Designing a nanobody against a DinI family protein from Aeromonas

A tryptophan on a helix, bordered by acidic residues, was the most distinctive feature of the site on this target, a DinI family protein from Aeromonas. The binder was a 118-residue nanobody. Every structure described here, and every gain, loss or tie in binding, was computed rather than measured.

Target sequence: MILRIIIDKKQKLPNGTLEALQKEASRRLLTRWPALAIDVIRGQRNDVEVKRTTDEEKNAILEVVQEVWEDPDSWMPAS

Starting nanobody: QVQLVESGGGLVQAGGSLRLSCVVSGSVLILNPMGWYRQAPGKQRELVAAIDSADDTNYVDSVKGRFTISKDNAKKTVYLQMNSLKPEDTADYFCNLRLGIISGRSVWGQGTQVTVSS

This is the structural model for those sequences.
């Protein structure tokens, strides 16, 4: 099971944001999916890849990723 | 839950200027694109200006050179500076946030009325 979060390289973010996003996604997801490999990288555009899951598992993972994205005050670095 | 609050609308003479503000609850502005839309009576809501998280901007042709979108992430505010206003700019103006990493859902403010008299 693989989750890859791709952040547009042009997006201006506080230092440490990708590391913080990976940690928060792990915190919310690894309880239910302990074997999930979670990676956060820069790329050409925002994208989310979920591989080696059922469609139901993919949709549940994507919903949590969306919830994390909607609440940056809970995880994003202050600087 | 993310909320958007517009202000700065009003009545202005043609050729005048207004600055609209949209205050966003939470630190979501740094992550997500924002836009200003307008809706005149009997018309569909249309995009006026947009700004993304890389600060790239886009405008509908009818406002290019007259309107400027900008943002202040620290104040969680998006602005629309409207210069050289025309009667056809009369509309209810809404800010919009595309809240999501890929296919964001739209979050709308309640709108602020702009009326341009001749």
């Amino acid at each position: 099971m693989i989750l890859r979060i791709i952040i547009d390289k042009k997006q201006k973010l506080p230092n440490g944001t990708l590391e913080a996003l990976q940690k928060e996604a792990s915190r919310r997801l690894l309880t239910r999916w302990p074997a999930l490999a979670i990676d956060v990288i820069r790329g050409q555009r925002n994208d989310v890849e979920v591989k080696r899951t059922t469609d139901e598992e993919k949709n549940a993972i994507l919903e949590v990723v969306q919830e994390v994205w909607e609440d940056p005050d809970s995880w994003m670095p202050a600087s | 839950q993310v909320q958007l609050v517009e202000s700065g609308g009003g009545l202005v003479q043609a050729g005048g200027s207004l600055r609209l503000s949209c205050v966003v609850s939470g630190s979501v502005l740094i992550l997500n694109p924002m836009g200003w839309y307008r809706q005149a009576p009997g018309k569909q809501r249309e995009l006026v200006a947009a700004i993304d998280s890389a600060d790239d901007t886009n405008y509908v042709d009818s406002v290019k050179g007259r309107f400027t979108i900008s943002k202040d992430n620290a104040k969680k505010t998006v602005y629309l500076q409207m210069n050289s206003l025309k009667p056809e700019d009369t509309a209810d103006y809404f800010c919009n946030l595309r809240l999501g990493i890929i296919s964001g859902r739209s979050v709308w403010g309640q709108g602020t009325q702009v009326t341009v008299s001749s």

Residues are numbered sequentially along each chain, not by an antibody scheme. At the start, the binder's CDR1 lay against that tryptophan, W69, and the target's P14, P72, D73 and M76. CDR2 met the target loop K10 to K12, while CDR3 reached from the helical Q66 and E70 to the strand residues D47 and V48. Each round applied mutations to the binder and compared the variant with the best design so far, called the reference.

1. For binding to the target, L99Y in CDR3 was predicted to be detrimental. The leucine had rested on the target's E70 and made a backbone hydrogen bond to Q66. Tyrosine added contact with W69 but lost that bond, and the binder's I101 lost its backbone bond to N46. The larger ring may have nudged the loop out of place, and the starting design remained the reference.

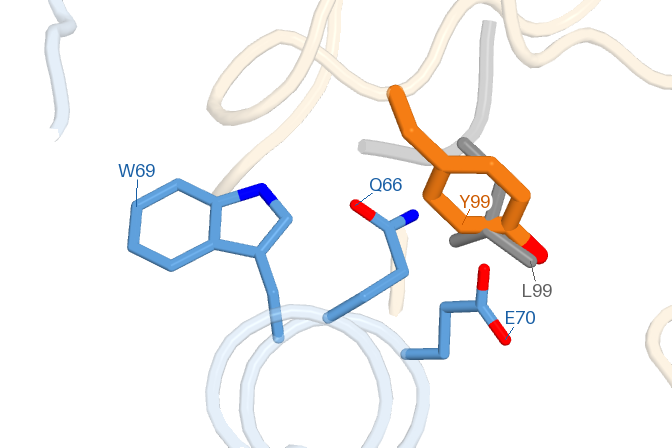
L99Y near the target's Q66, W69 and E70, with the old side chain gray, the new one orange and target residues blue. The close-ups each come from a single predicted structure, whose polar contacts are dashed; the text counts only contacts that most of the models share.

2. V28A with I30L, both in CDR1, was modelled as an affinity-enhancing change. Alanine only grazed the target's P72, where valine had sat firmly. L30 kept M76, gave up P14 and gained a backbone hydrogen bond to Q11, while the binder's L31 now reached W75. The loop seemed to settle better, though neither mutation could be credited alone. This variant became the reference.

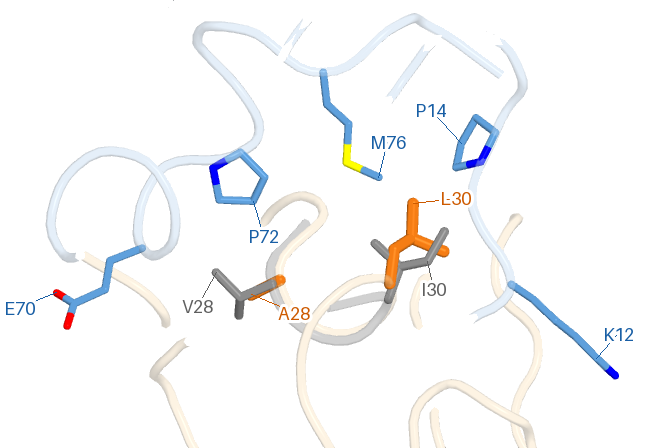
I30L and V28A with the target's K12, P14, E70, P72 and M76.

3. R98E, L99R and I102V were made in CDR3, and the computed outcome was a decline. Position 98 had no lasting target contact either way. R99 formed a salt bridge with the target's E70, but V102 left D47 and V48 for Q66. The binder shifted, rearranging the bonds of its S27 and breaking the one from L30 to Q11, which perhaps outweighed the new charge pair.

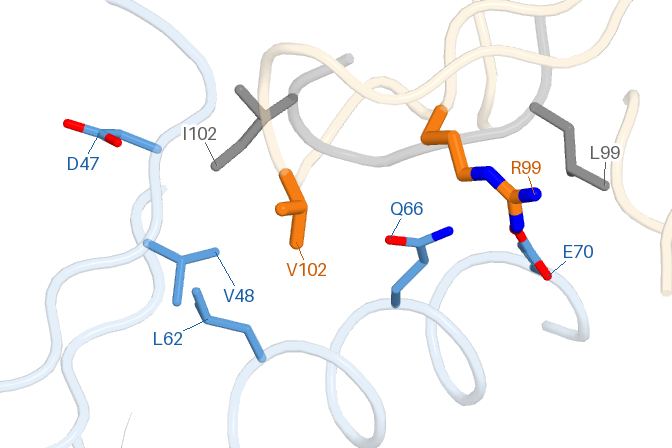
I102V and L99R with the target's D47, V48, L62, Q66 and E70.

4. The S103T variant was predicted to bind less strongly than the reference. Serine and threonine alike only brushed the target's Q66, and the binder's L99 regained its backbone bond to that residue. These contacts did not explain the decline.

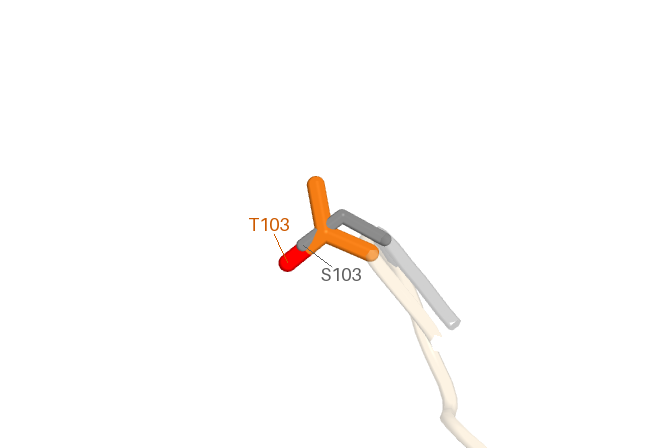
S103T, with no target residue near enough to be drawn.

5. With L31I, S53N and I102T, the binder was expected to bind far less strongly. I31 picked up the target's L13 but lost W75, and the backbone bonds from positions 30 and 31 to Q11 both disappeared. In CDR2, N53 kept serine's contacts with Q11 and K12. The more polar T102 exchanged V48 for N46. Poorer fit at two hydrophobic patches was a plausible cause.

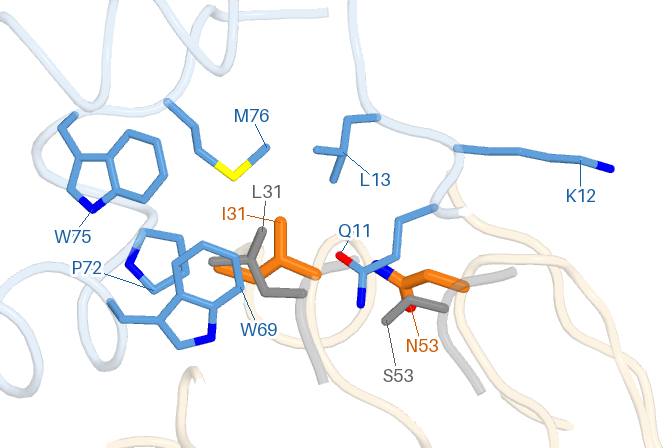
L31I and S53N with the target's Q11, K12, L13, W69, P72, W75 and M76.

6. S53T with G100L was probably far looser than the reference, by prediction. T53 still lay against the target's Q11 but lost the backbone bond to K12, and the binder's A54 came away from K10. Leucine at CDR3 position 100 made only glancing contacts, as glycine had, so it added bulk without finding a pocket.

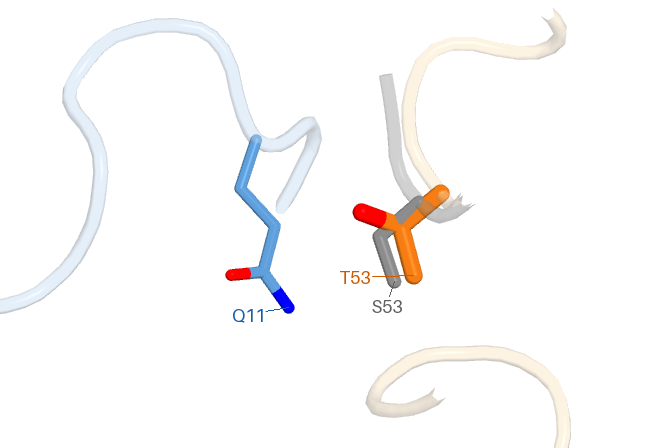
S53T beside the target's Q11.

7. As far as predicted binding went, I102V was neutral. The shorter side chain kept the target's D47 and lost V48, while the binder's L99 regained its backbone bond to Q66. The two effects may have cancelled, and the reference was kept.

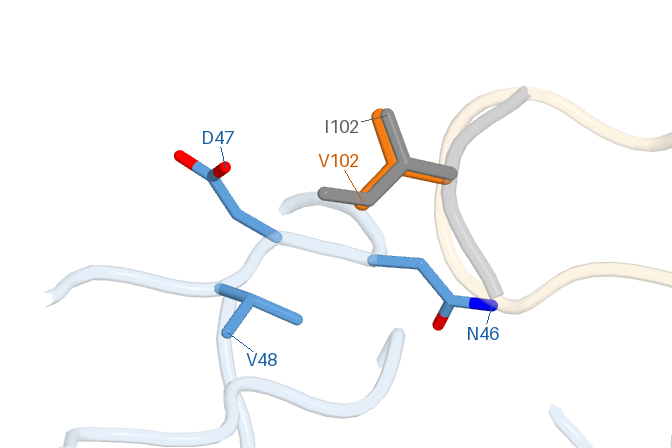
I102V with the target's N46, D47 and V48.

8. L30W, L31F and I101L together were computed to be strongly affinity-reducing. The original residues had covered the target's V48, W69, P72, W75 and M76 and hydrogen-bonded to Q11 and N46. The variant could not be placed reliably on the target, so its contacts were unknown. Two adjacent aromatic rings may have crowded CDR1, although I101L could also have contributed.

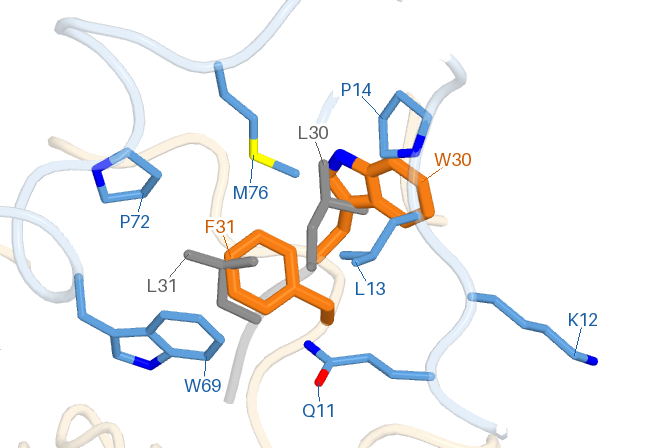
L31F and L30W laid onto the earlier design's pose, with the target's Q11, K12, L13, P14, W69, P72 and M76.

9. The binder received L29F, D52T and S103T, and the modelled outcome was an improvement. Positions 29 and 52 had no persistent target contact before or after, and position 103 still only skimmed Q66. Elsewhere, the binder's L30 gained P14 and L99 bonded to Q66, while S53 lost its bond to K12 and I101 no longer pressed on N46. Since S103T alone had been unfavorable, the benefit probably involved the other mutations, perhaps through loop shape. All three entered the new reference.

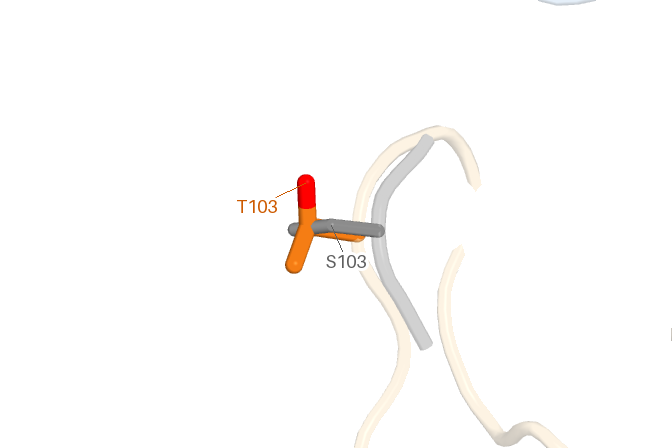
S103T, which had no target residue within drawing range.

10. The variant carrying L30F and G100S was predicted to bind much less strongly than the reference. F30 kept leucine's contacts with the target's Q11, P14 and M76, and S100 added a backbone bond to W69. The contacts gave no reason for the drop, although strain from replacing a flexible glycine was one possibility.

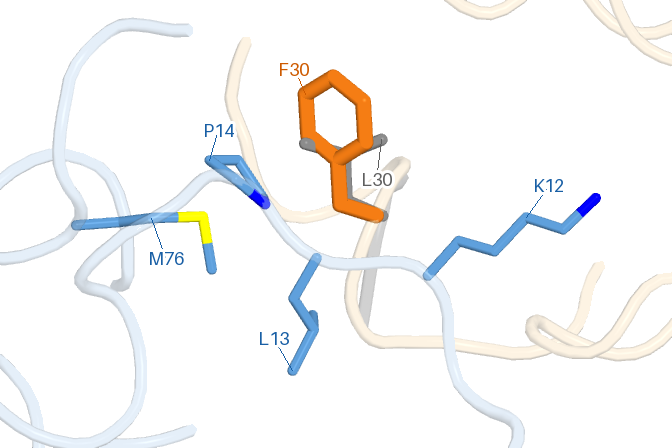
L30F with the target's K12, L13, P14 and M76.

11. Given G26A, S27G and R105F, the binder was expected to hold the target far more weakly. G26 had been marginal, but S27 had touched the target's P72 and hydrogen-bonded to D73, and R105 had formed a salt bridge with E70. No dependable binding arrangement emerged. Removing both the hydroxyl and the positive charge that faced this acidic stretch was a likely cause.

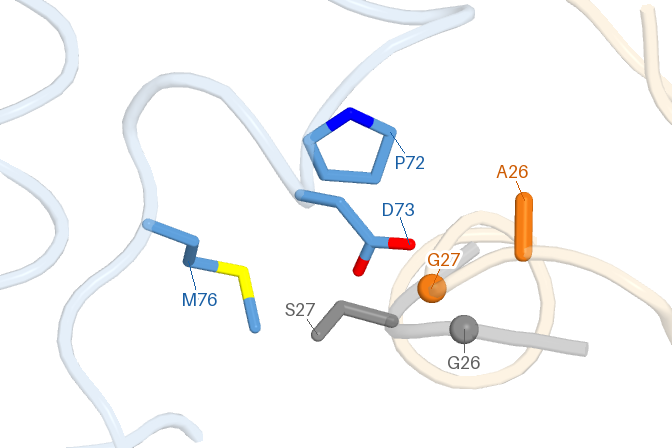
S27G and G26A with the target's P72, D73 and M76.

12. A54H with D55S in CDR2 came out as probably looser than the reference in the model. Histidine lay against the target's K10, as alanine had, but neutral serine could not replace the aspartate's salt bridge with K12. The binder's L31 also lost W75. The missing charge pair was the simplest explanation.

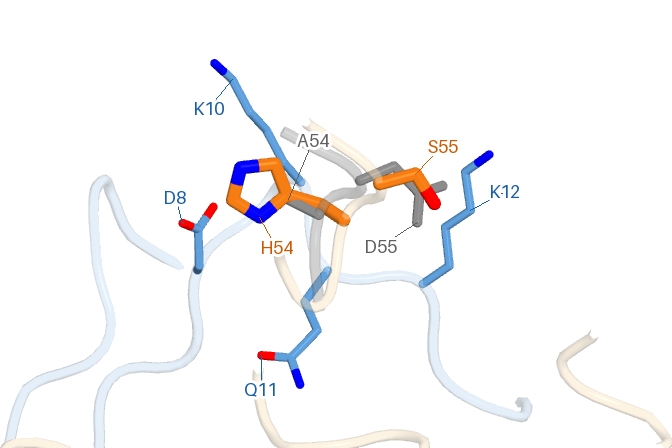
A54H and D55S with the target's D8, K10, Q11 and K12.

13. For target binding, S53V, D55M and L99R were predicted to be highly detrimental. V53 stayed against the target's Q11, and R99 kept leucine's contacts while adding a hydrogen bond to the backbone of E70. M55, however, made no lasting contact. The salt bridge to K12 was again gone, though its share of the loss could not be separated out.

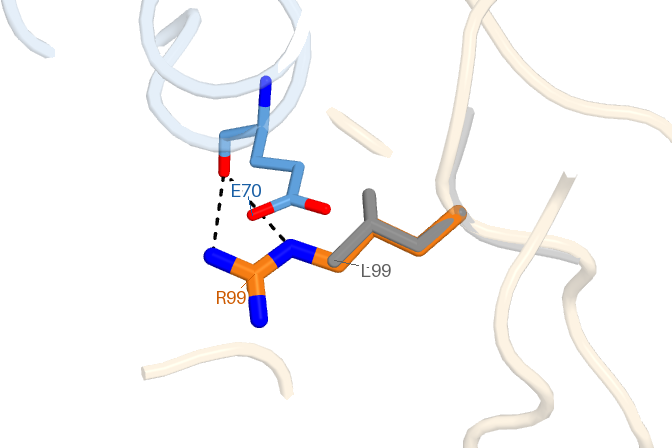
L99R beside the target's E70.

14. G26N, S27G and A28L in CDR1 were modelled as a sharply affinity-reducing change. G26 and A28 had only skirted the target's D73 and P72, whereas S27 had bonded to D73. The variant's position on the target was too uncertain to interpret. Sharing S27G with round 11, it suggested that the serine mattered, without proving it.

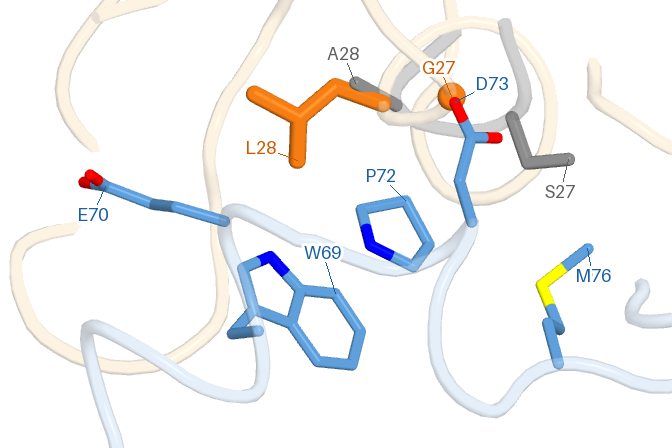
S27G and A28L with the target's W69, E70, P72, D73 and M76.

15. S53N and G100L were introduced, and the computed outcome was a steep decline. N53 kept the contact with the target's Q11, and L100 again found little to touch. The binder's I102 moved from D47 toward L62 and V65, and L30 lost Q11 and P14. A side chain at position 100 may have disturbed the fit, although position 53 had changed too.

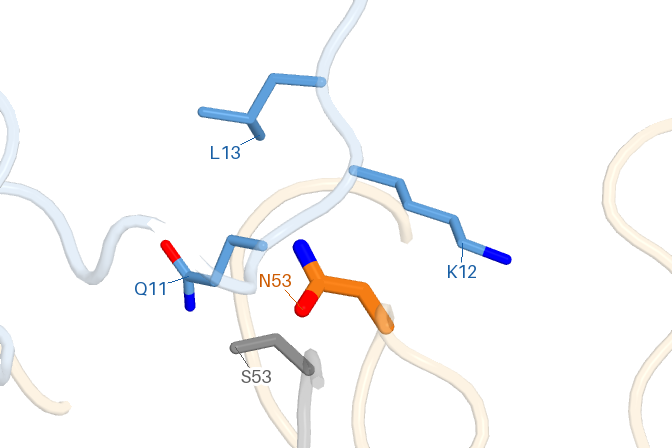
S53N with the target's Q11, K12 and L13.

16. The G104K variant was predicted to bind more strongly than the reference. Neither glycine nor lysine held a steady contact with the target, but the neighboring CDR3 residues rearranged. I102 left the target's D47 for L62, and backbone bonds to Q66 now came from I102 and T103 instead of L99. Lysine may have favored this loop shape, or suited the acidic helix from a distance. The variant became the reference.

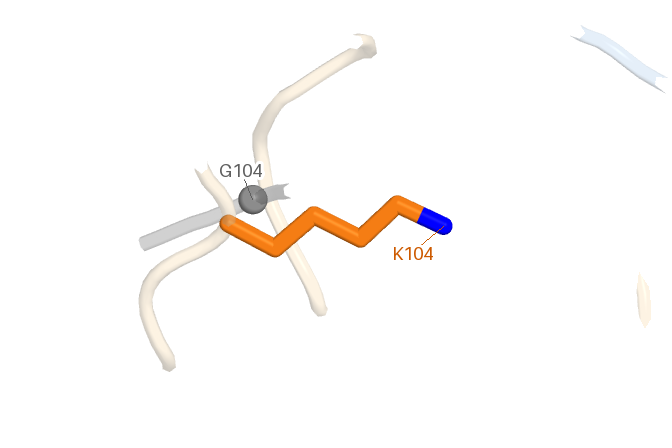
G104K, with no target residue close enough to show.

17. With L31V, the binder was expected to bind much less strongly. Leucine had spanned the target's W69, P72, W75 and M76, whereas valine reached only W69 and M76. V31 gained a backbone bond to Q11, but the binder's L30 lost its own, along with P14. This single mutation suggested that the hydrophobic patch needed leucine's length and shape.

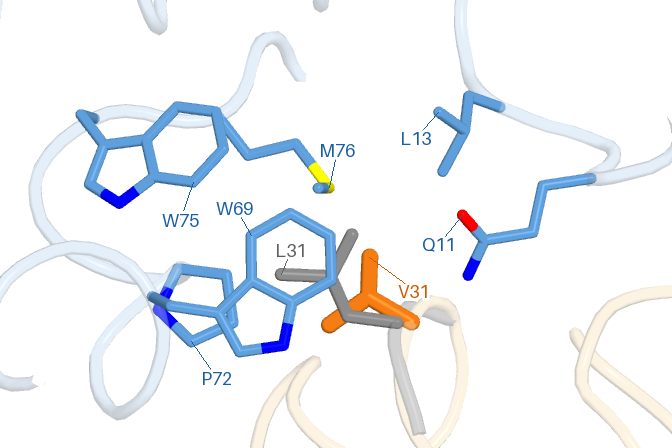
L31V with the target's Q11, L13, W69, P72, W75 and M76.

The best design overall came from round 16 and carried V28A, L29F, I30L, D52T, S103T and G104K. It was predicted to bind far better than the start, with a confidently modelled interface.

Final nanobody: QVQLVESGGGLVQAGGSLRLSCVVSGSAFLLNPMGWYRQAPGKQRELVAAITSADDTNYVDSVKGRFTISKDNAKKTVYLQMNSLKPEDTADYFCNLRLGIITKRSVWGQGTQVTVSS

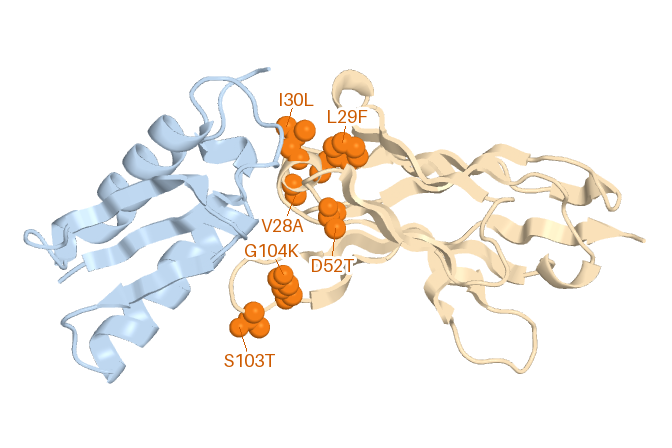
The whole final complex, with the target pale blue, the binder pale orange and side chains that differ from the start as orange spheres.

The predictions favored aliphatic side chains around the target's W69: binder L31 across W69, P72, W75 and M76, L30 on P14, and I101 against N46, V48 and W69. Leucine was preferred to tyrosine at 99, and position 102 tolerated isoleucine or valine. Around this core they favored matched polar partners, with binder S27 bonding to D73, N32 to W69 and S53 to Q11, D55 pairing with K12, and R105 with E70. Lysine at 104 helped in the model, apparently indirectly.

The predictions argued against shortening L31 and, less directly, against aromatics at 30 or 31 or replacing S27, S53, D55 or G100, since those mutations were only tried in combination. They favored keeping these central residues and adjusting the loop positions beside them.